Shaping a minibinder against a Burkholderia LuxR family regulator

A loop lysine stands out at this site on a LuxR family transcriptional regulator from Burkholderia, offering both backbone hydrogen bonds and a packing surface beside a largely hydrophobic patch of helices. Every structure and binding effect here is a computer prediction, with nothing measured.

Target sequence: MQREGRERLPVLVVDGHPIVADAIGGVLVDLDSRLDVTVCHSAVGAIDAFRRVPTWFRILVDLEMPRGGLALARQFHASGIADRCAIVTAGARPSWIAEAKRLGMIAYVVKDAPLGVFSGALQSILDGRPAFPEIVAGMRLTARQQDVLQLLCAGYSTKEIAAMLSLAIGTVDNHIASAMRILGVRNRTHAITRALALGMIDACEGEGWESGSGEPVARKRGAMSA

Starting minibinder, 91 residues: SSEKDKAIFSILKKVFRAFMKEVLKEAGLPLTAENVKKAKPTDEQLEALKKEMIKKAKEKGLEKEVTDLLNKAMGVIVAMLYLDLIRRLRQ

Predicted structure:
């Protein structure tokens, strides 16, 4: 493993928050002292740093940067090095996880993950081993929970939802509570927002989105291309 | 800034050391690198840690900065604090 100080493993860490970037860098160097970590706080800075080194060992990219963390990840994919890249960001969003997989990245790591999980995920990235959150079976809402959240998103009261779904009001409350637990949120507004972000419900009327009465064709069952 | 970042880290390191000492004390264990390495605070304890960090940050006029940081990156910050504390205890 060790060669006479000649072998350095250049790693790029891109995170808009300086403290977070420095913390990630510190954990990385502790895991492997050969790592030569460069920290950048913007996409522009990251591109500049990327071009200074002929071959990067690993690149860790935050997606929550104001100006295009995902666009930066796509640029690294287009440069042919996605298999050396990982996403390290706040929150597990299915669309972002799917995109990271589509781009051929090593991993998607959540910065607020439980103790020990974060360090283990970084080690997997260094080892070149895939590490993606499992969000399929364990984070799925039931059809009824989706129905209730969809109607909450549309602005209906619990009483109205109960009438529309032929449920007791208490049953609707239980569906909301269960959905909130599954989504890891503490209020209904956050549940709606997170379900929208996760693609579990469709966007509400009045935001330029098609209402449910207009027969939206945005989602075709079966034989889909792209 | 670098100056603000150093102040934030100083707060977090002090609070984390006191927290870990208390966690280990409840288990009847001294504050040593090996005991810190093996420690597995509960979710309730980690939530209390977060609150104490924010409280201390408020005393130094850094409440917003630390709250935003911990809401986004608690896991990475705690991982770094573990390594820092273990390293210092091994000296």
């Amino acid at each position: 493993m060790q060669r006479e100080g000649r072998e350095r493993l250049p790693v790029l860490v891109v995170d808009g928050h300086p403290i977070v970037a420095d913390a990630i860098g510190g954990v990385l160097v502790d895991l492997d002292s050969r790592l030569d970590v460069t920290v950048c706080h913007s996409a522009v800075g990251a591109i500049d740093a990327f071009r200074r080194v002929p071959t990067w060992f690993r690149i860790l990219v935050d997606l929550e940067m104001p100006r295009g963390g995902l666009a930066l990840a796509r640029q690294f994919h287009a440069s042919g090095i996605a298999d050396r890249c990982a996403i390290v960001t706040a929150g597990a969003r299915p669309s972002w996880i799917a995109e990271a997989k589509r781009l051929g990245m090593i991993a998607y790591v959540v910065k607020d993950a439980p103790l020990g999980v974060f360090s283990g995920a970084l080690q997997s990235i260094l080892d070149g081993r895939p590490a993606f959150p499992e969000i399929v079976a364990g984070m799925r809402l039931t059809a009824r929970q989706q129905d209730v959240l969809q109607l909450l998103c549309a602005g209906y009261s619990t009483k109205e939802i109960a009438a529309m779904l032929s449920l007791a009001i208490g049953t609707v409350d239980n569906h909301i509570a269960s959905a909130m637990r599954i989504l890891g949120v503490r209020n209904r507004t956050h549940a709606i927002t997170r379900a929208l972000a996760l693609g579990m419900i469709d966007a509400c009327e009045g935001e330029g989105w098609e209402s449910g009465s207009g027969e939206p064709v945005a989602r075709k069952r079966g034989a889909m291309s792209a | 800034s670098s100056e603000k970042d150093k102040a934030i880290f100083s707060i977090l390191k002090k609070v984390f050391r006191a927290f870990m000492k208390e966690v280990l004390k409840e288990a009847g264990l001294p504050l040593t690198a090996e005991n810190v390495k093996k420690a597995k605070p509960t979710d309730e304890q980690l939530e209390a840690l977060k609150k104490e960090m924010i409280k201390k940050a408020k005393e130094k006029g850094l409440e917003k900065e630390v709250t935003d940081l911990l809401n986004k990156a608690m896991g990475v910050i705690v991982a770094m604090l573990y390594l820092d504390l273990i390293r210092r205890l091994r000296q």

The binder's fourth helix lies across the patch, with G75 and V76 hydrogen bonding, backbone to backbone, with that lysine, target K111. Its first helix rests against target I19. Each design mutates one binder residue and is compared with the parent, the best design so far.

What does I77Q, in the fourth helix, do? Result: The design ranks far lower and has no reliable binding pose. I77 only grazes target I19 and A23, so its contacts hardly explain so large a loss. It may help hold the binder's own fold together.

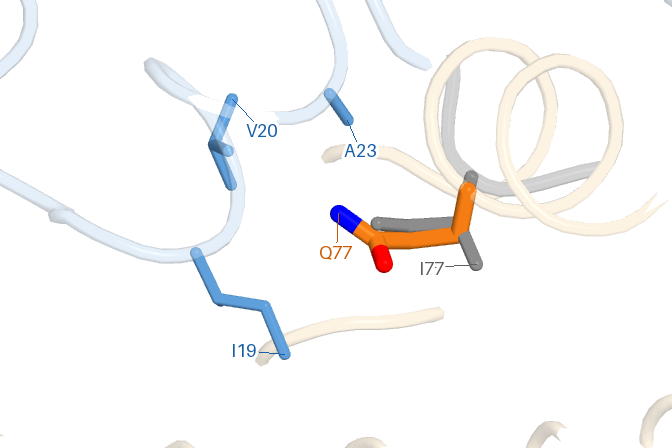
I77Q near target I19, V20 and A23, with the old side chain gray, the new one orange and target residues blue. These views use one predicted model apiece and draw its polar contacts as dashes; a bond that most other predictions lack is treated as absent in the text.

How does the neighboring V78L fare? Result: Predicted affinity rises, and this design becomes the parent. Valine and leucine both just brush target L115, leaving the gain unexplained by contacts. Leucine's greater preference for helices may contribute.

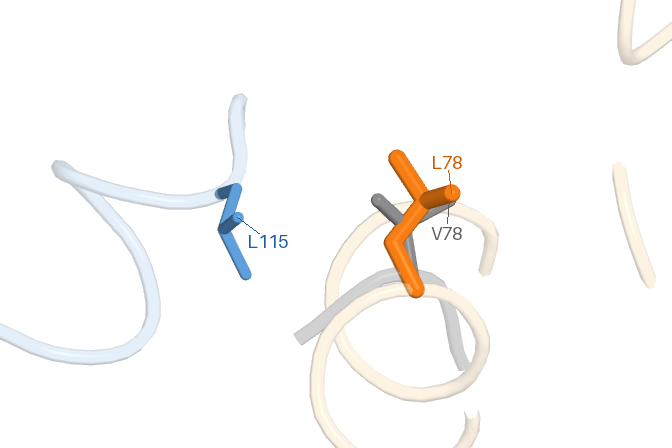
V78L beside target L115.

What follows from Y82W, further along that helix? Result: The design ranks lower. Either ring lies against target L115, so the larger one gains no new partner. Its bulk may simply be harder to accommodate.

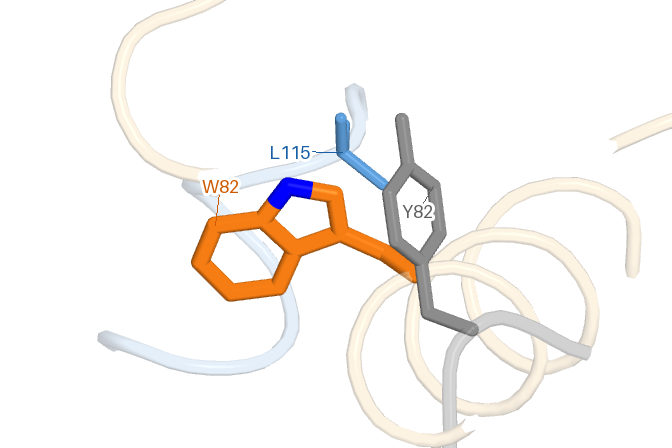
Y82W beside target L115.

What is the effect of V76Q in the fourth helix? Result: Predicted affinity falls sharply, and the binder cannot be placed with confidence. Besides its backbone bond, V76 nestles among target A23, I24, K111 and F118. A longer, polar side chain probably fits this greasy pocket poorly.

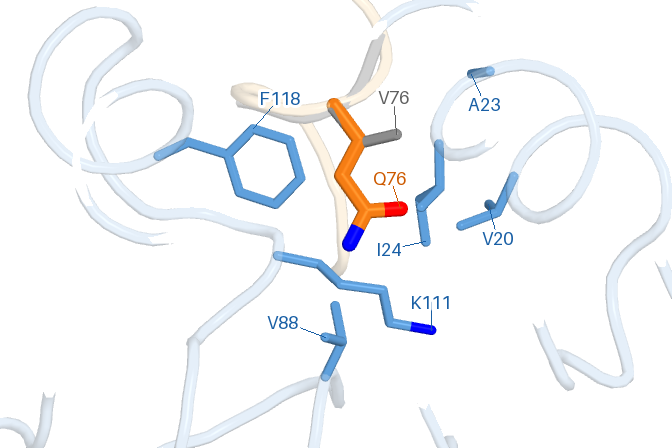
V76Q laid onto the parent's pose, among target V20, A23, I24, V88, K111 and F118.

How does A79W, one turn onward, compare? Result: It is predicted to bind more weakly. Alanine only skims the target, whereas tryptophan presses against target V27, L31, L115, F118, S119 and L122. However, binder V76 loses its packing and backbone bond with target K111, suggesting that the ring levers the helix off the loop.

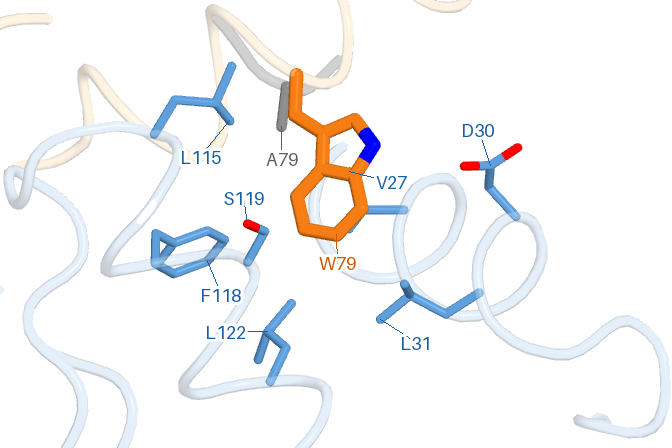
A79W among target V27, L31, L115, F118, S119 and L122.

What happens with L69P, earlier in the fourth helix? Result: Predicted affinity falls. Proline keeps leucine's contacts with target H17 and I19, while binder D68 gains a hydrogen bond to H17 and binder F9 meets target D22. Binder D5 also approaches the like-charged D22. That repulsion, or proline's tendency to distort helices, may outweigh the additions.

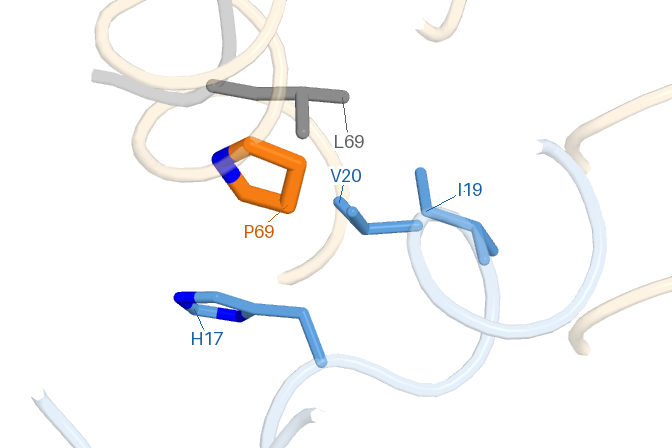
L69P near target H17, I19 and V20.

What does V76G do? Result: The design ranks far lower, with no dependable pose. Glycine has no side chain to fill the space among target A23, I24, K111 and F118, and it tends to loosen helices. Together with V76Q, this suggests a need for compact hydrophobic bulk here.

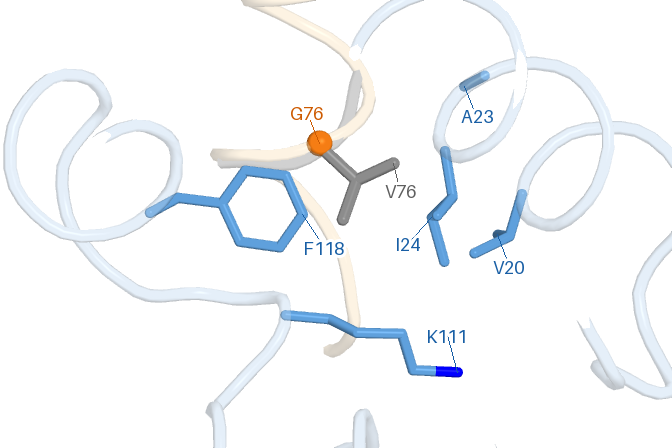
V76G laid onto the parent's pose, among target V20, A23, I24, K111 and F118.

Where does K72W, in the fourth helix, leave the design? Result: It is predicted to bind much more weakly. K72 forms a salt bridge with target E64, packs against target A90 and shares a backbone hydrogen bond with target D112. Tryptophan trades these for contact with target H17, which binder L69 loses, and binder D5 nears target D22. The ring plausibly disturbs how the binder sits.

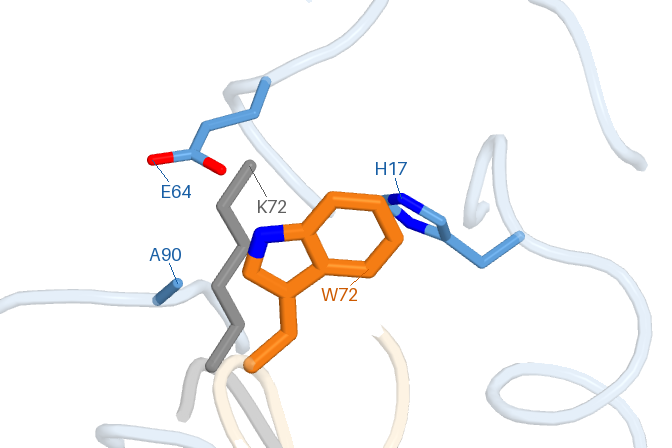
K72W near target H17, E64 and A90.

What about K72Q at the same position? Result: The design ranks higher, and Q72 joins L78 in the parent. Glutamine also gives up lysine's contacts, but hydrogen bonds to target K111. The salt bridge thus appears dispensable, which points to bulk as tryptophan's likelier problem.

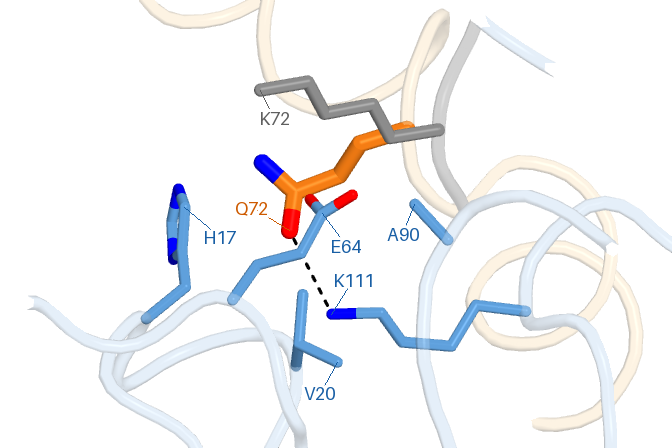
K72Q near target H17, V20, E64, A90 and K111.

How does L83V, late in the fourth helix, fare? Result: Predicted affinity rises, and the mutation is kept. Both residues contact target V27 and D30, but binder A79 now settles against V27 too. The shorter side chain may let the helix lie closer.

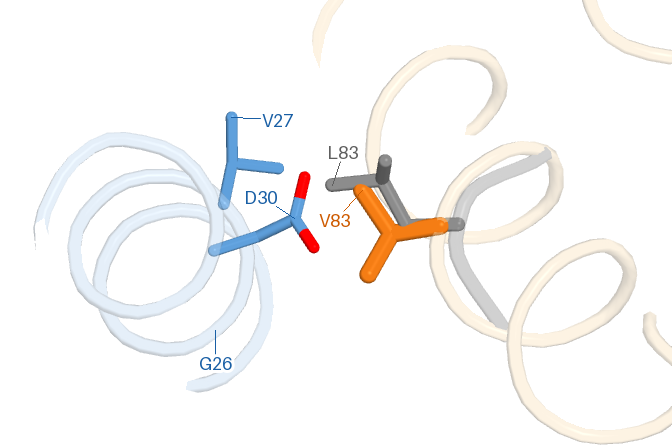
L83V near target G26, V27 and D30.

What does F9V do in the first helix? Result: This design is predicted to bind more tightly and becomes the parent. Valine rests on target I19 just as phenylalanine does. The ring seems unnecessary, though the contacts do not reveal why valine is favored.

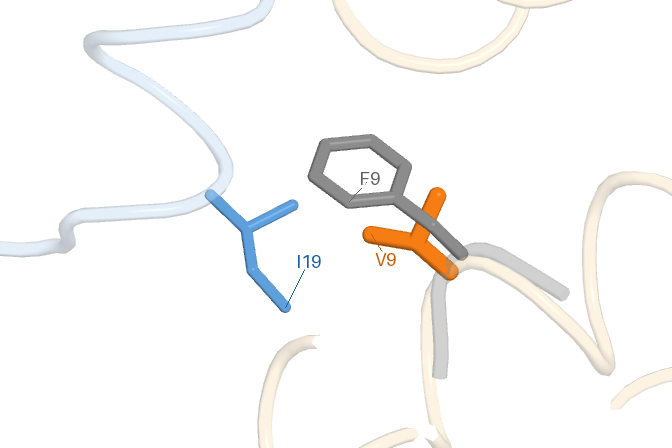
F9V beside target I19.

What comes of G75S, back in the fourth helix? Result: The ranking is about level, and the parent keeps glycine. Serine retains the backbone bond to target K111, adds hydrogen bonds to the backbone of target A113 and L115, and packs against target L115 and F118. The cost of stripping water from its hydroxyl may cancel those gains.

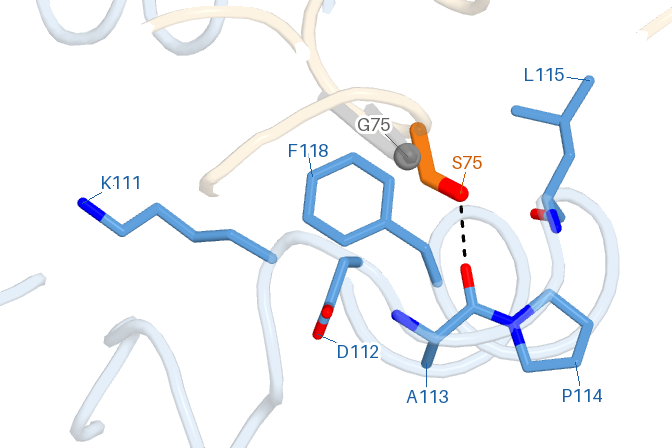
G75S beside target K111 through L115, and F118.

How does Y82E compare with the parent? Result: Predicted affinity is essentially unchanged, so tyrosine stays. Glutamate scarcely reaches target L115, tyrosine's packing partner, while binder A73 and V76 pick up contact with target V20. Either the ring contributes little or these contacts compensate.

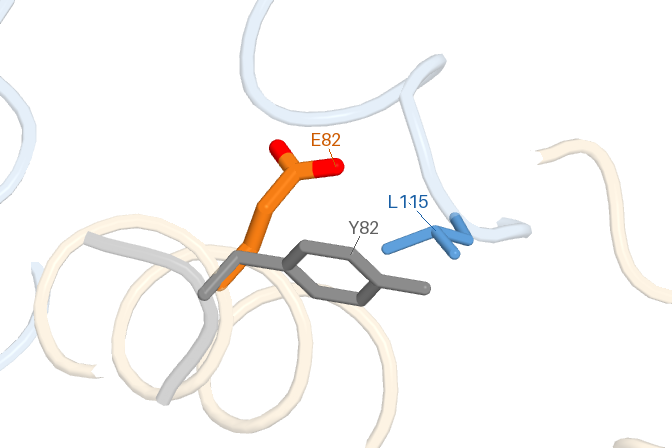
Y82E beside target L115.

What is the effect of G75N? Result: The design ranks lower. Asparagine hydrogen bonds to the backbone of target D112 and A113 and leans on D112, but binder positions 75 and 76 both lose their backbone bonds to target K111. Binder V76 also leaves target A23, and binder A73 shifts from K111 to target V20. Unlike serine, asparagine seems too large to preserve the pairing with the loop.

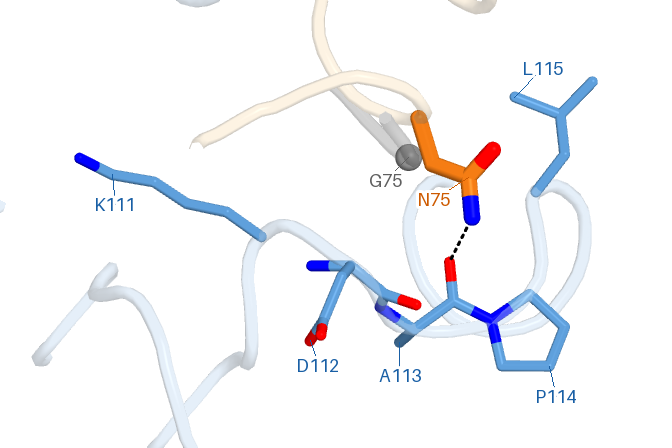
G75N beside target K111 through L115.

What happens with Q72I? Result: Predicted affinity holds about steady, and Q72 remains. In this parent's model, glutamine makes only glancing contact with target A90, K111 and D112, as does isoleucine. Its earlier hydrogen bond is therefore a doubtful explanation for the K72Q gain.

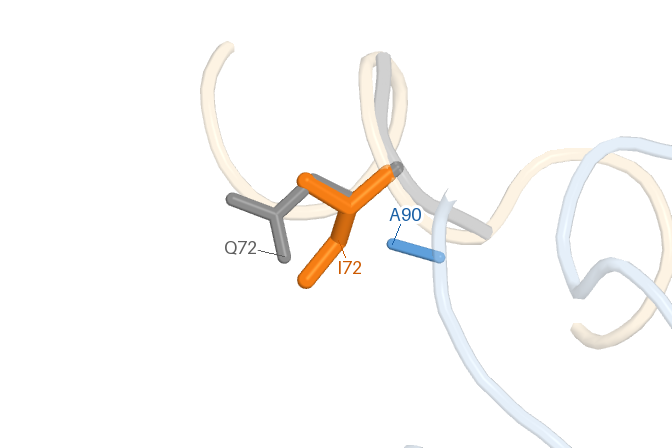
Q72I beside target A90.

How does the adjacent A73F fare? Result: It is predicted to bind more weakly. Phenylalanine keeps alanine's contact with target K111 and adds target H17 and V20. Meanwhile, binder L69 loses H17, and binder R87 loses its salt bridge with target D30. Making room for the ring probably shifts the helix.

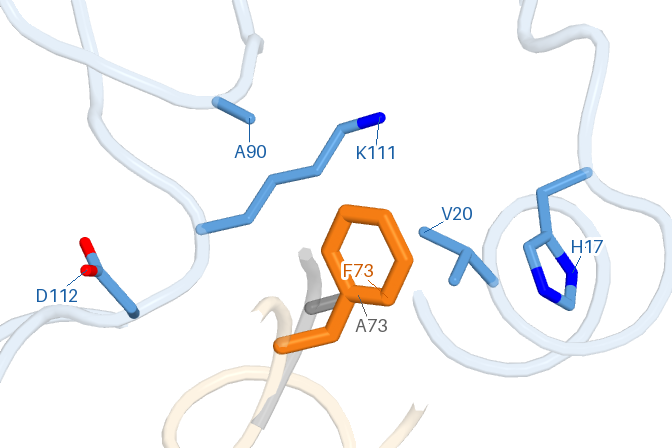
A73F among target H17, V20, A90, K111 and D112.

What does V9W do in the first helix? Result: The design ranks about the same, and valine stays. Tryptophan keeps the contact with target I19 and reaches target A23, while binder M80 gains target G26 and V27. Since a large ring matches valine, size alone cannot explain the F9V gain.

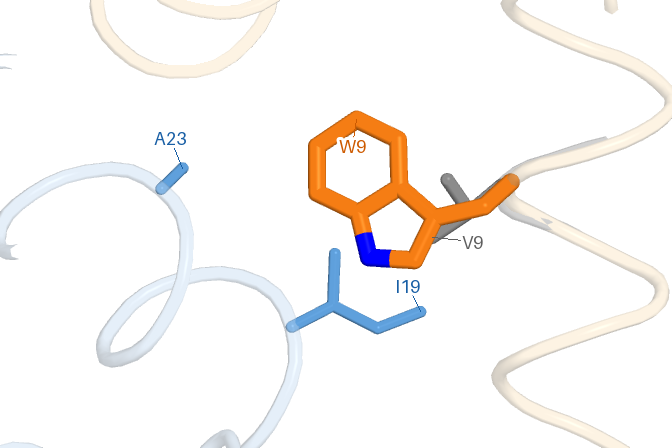
V9W near target I19 and A23.

The best design overall carries F9V, K72Q, V78L and L83V. It ranks far higher than the start, and its interface is predicted with confidence.

Final sequence: SSEKDKAIVSILKKVFRAFMKEVLKEAGLPLTAENVKKAKPTDEQLEALKKEMIKKAKEKGLEKEVTDLLNQAMGVILAMLYVDLIRRLRQ

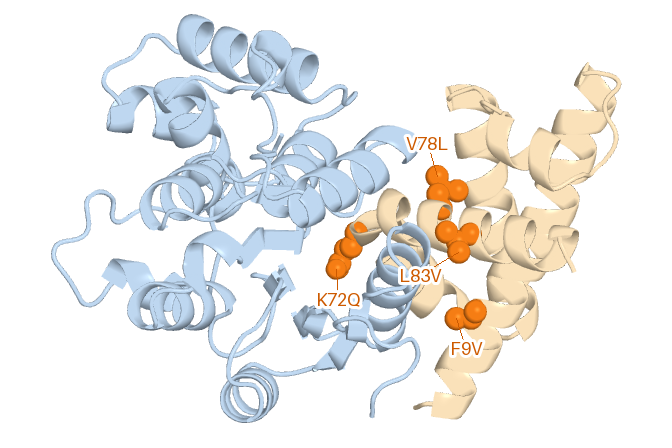
The final complex, with the target pale blue, the binder pale orange and side chains that differ from the start as orange spheres.

The predictions favor a helix seated close against the target's K111 loop, with backbone hydrogen bonds from binder positions 75 and 76. Position 75 suits glycine or serine, and position 76 a compact hydrophobe such as valine, fitted among target A23, I24 and F118. Alanine is preferred to a large ring at binder positions 73 and 79. Isoleucine at 77 and leucine at 78 are favored despite little target contact, and valine at 83 suits the surface near target D30.

Other binder positions allow more choice: glutamine or isoleucine at 72, tyrosine or glutamate at 82, and valine or tryptophan at 9, against target I19. Binder D5, I8 and L69 also cover I19, M80 meets target A23, and R87 pairs with target D30, though of these only L69 is varied here.

The predictions disfavor glutamine at binder positions 76 and 77, glycine at 76, asparagine at 75, proline at 69, phenylalanine at 73, and tryptophan at 72, 79 or 82. Extra contacts alone do not ensure higher predicted affinity, and the designs that gain them while giving up backbone pairing with target K111 rank lower.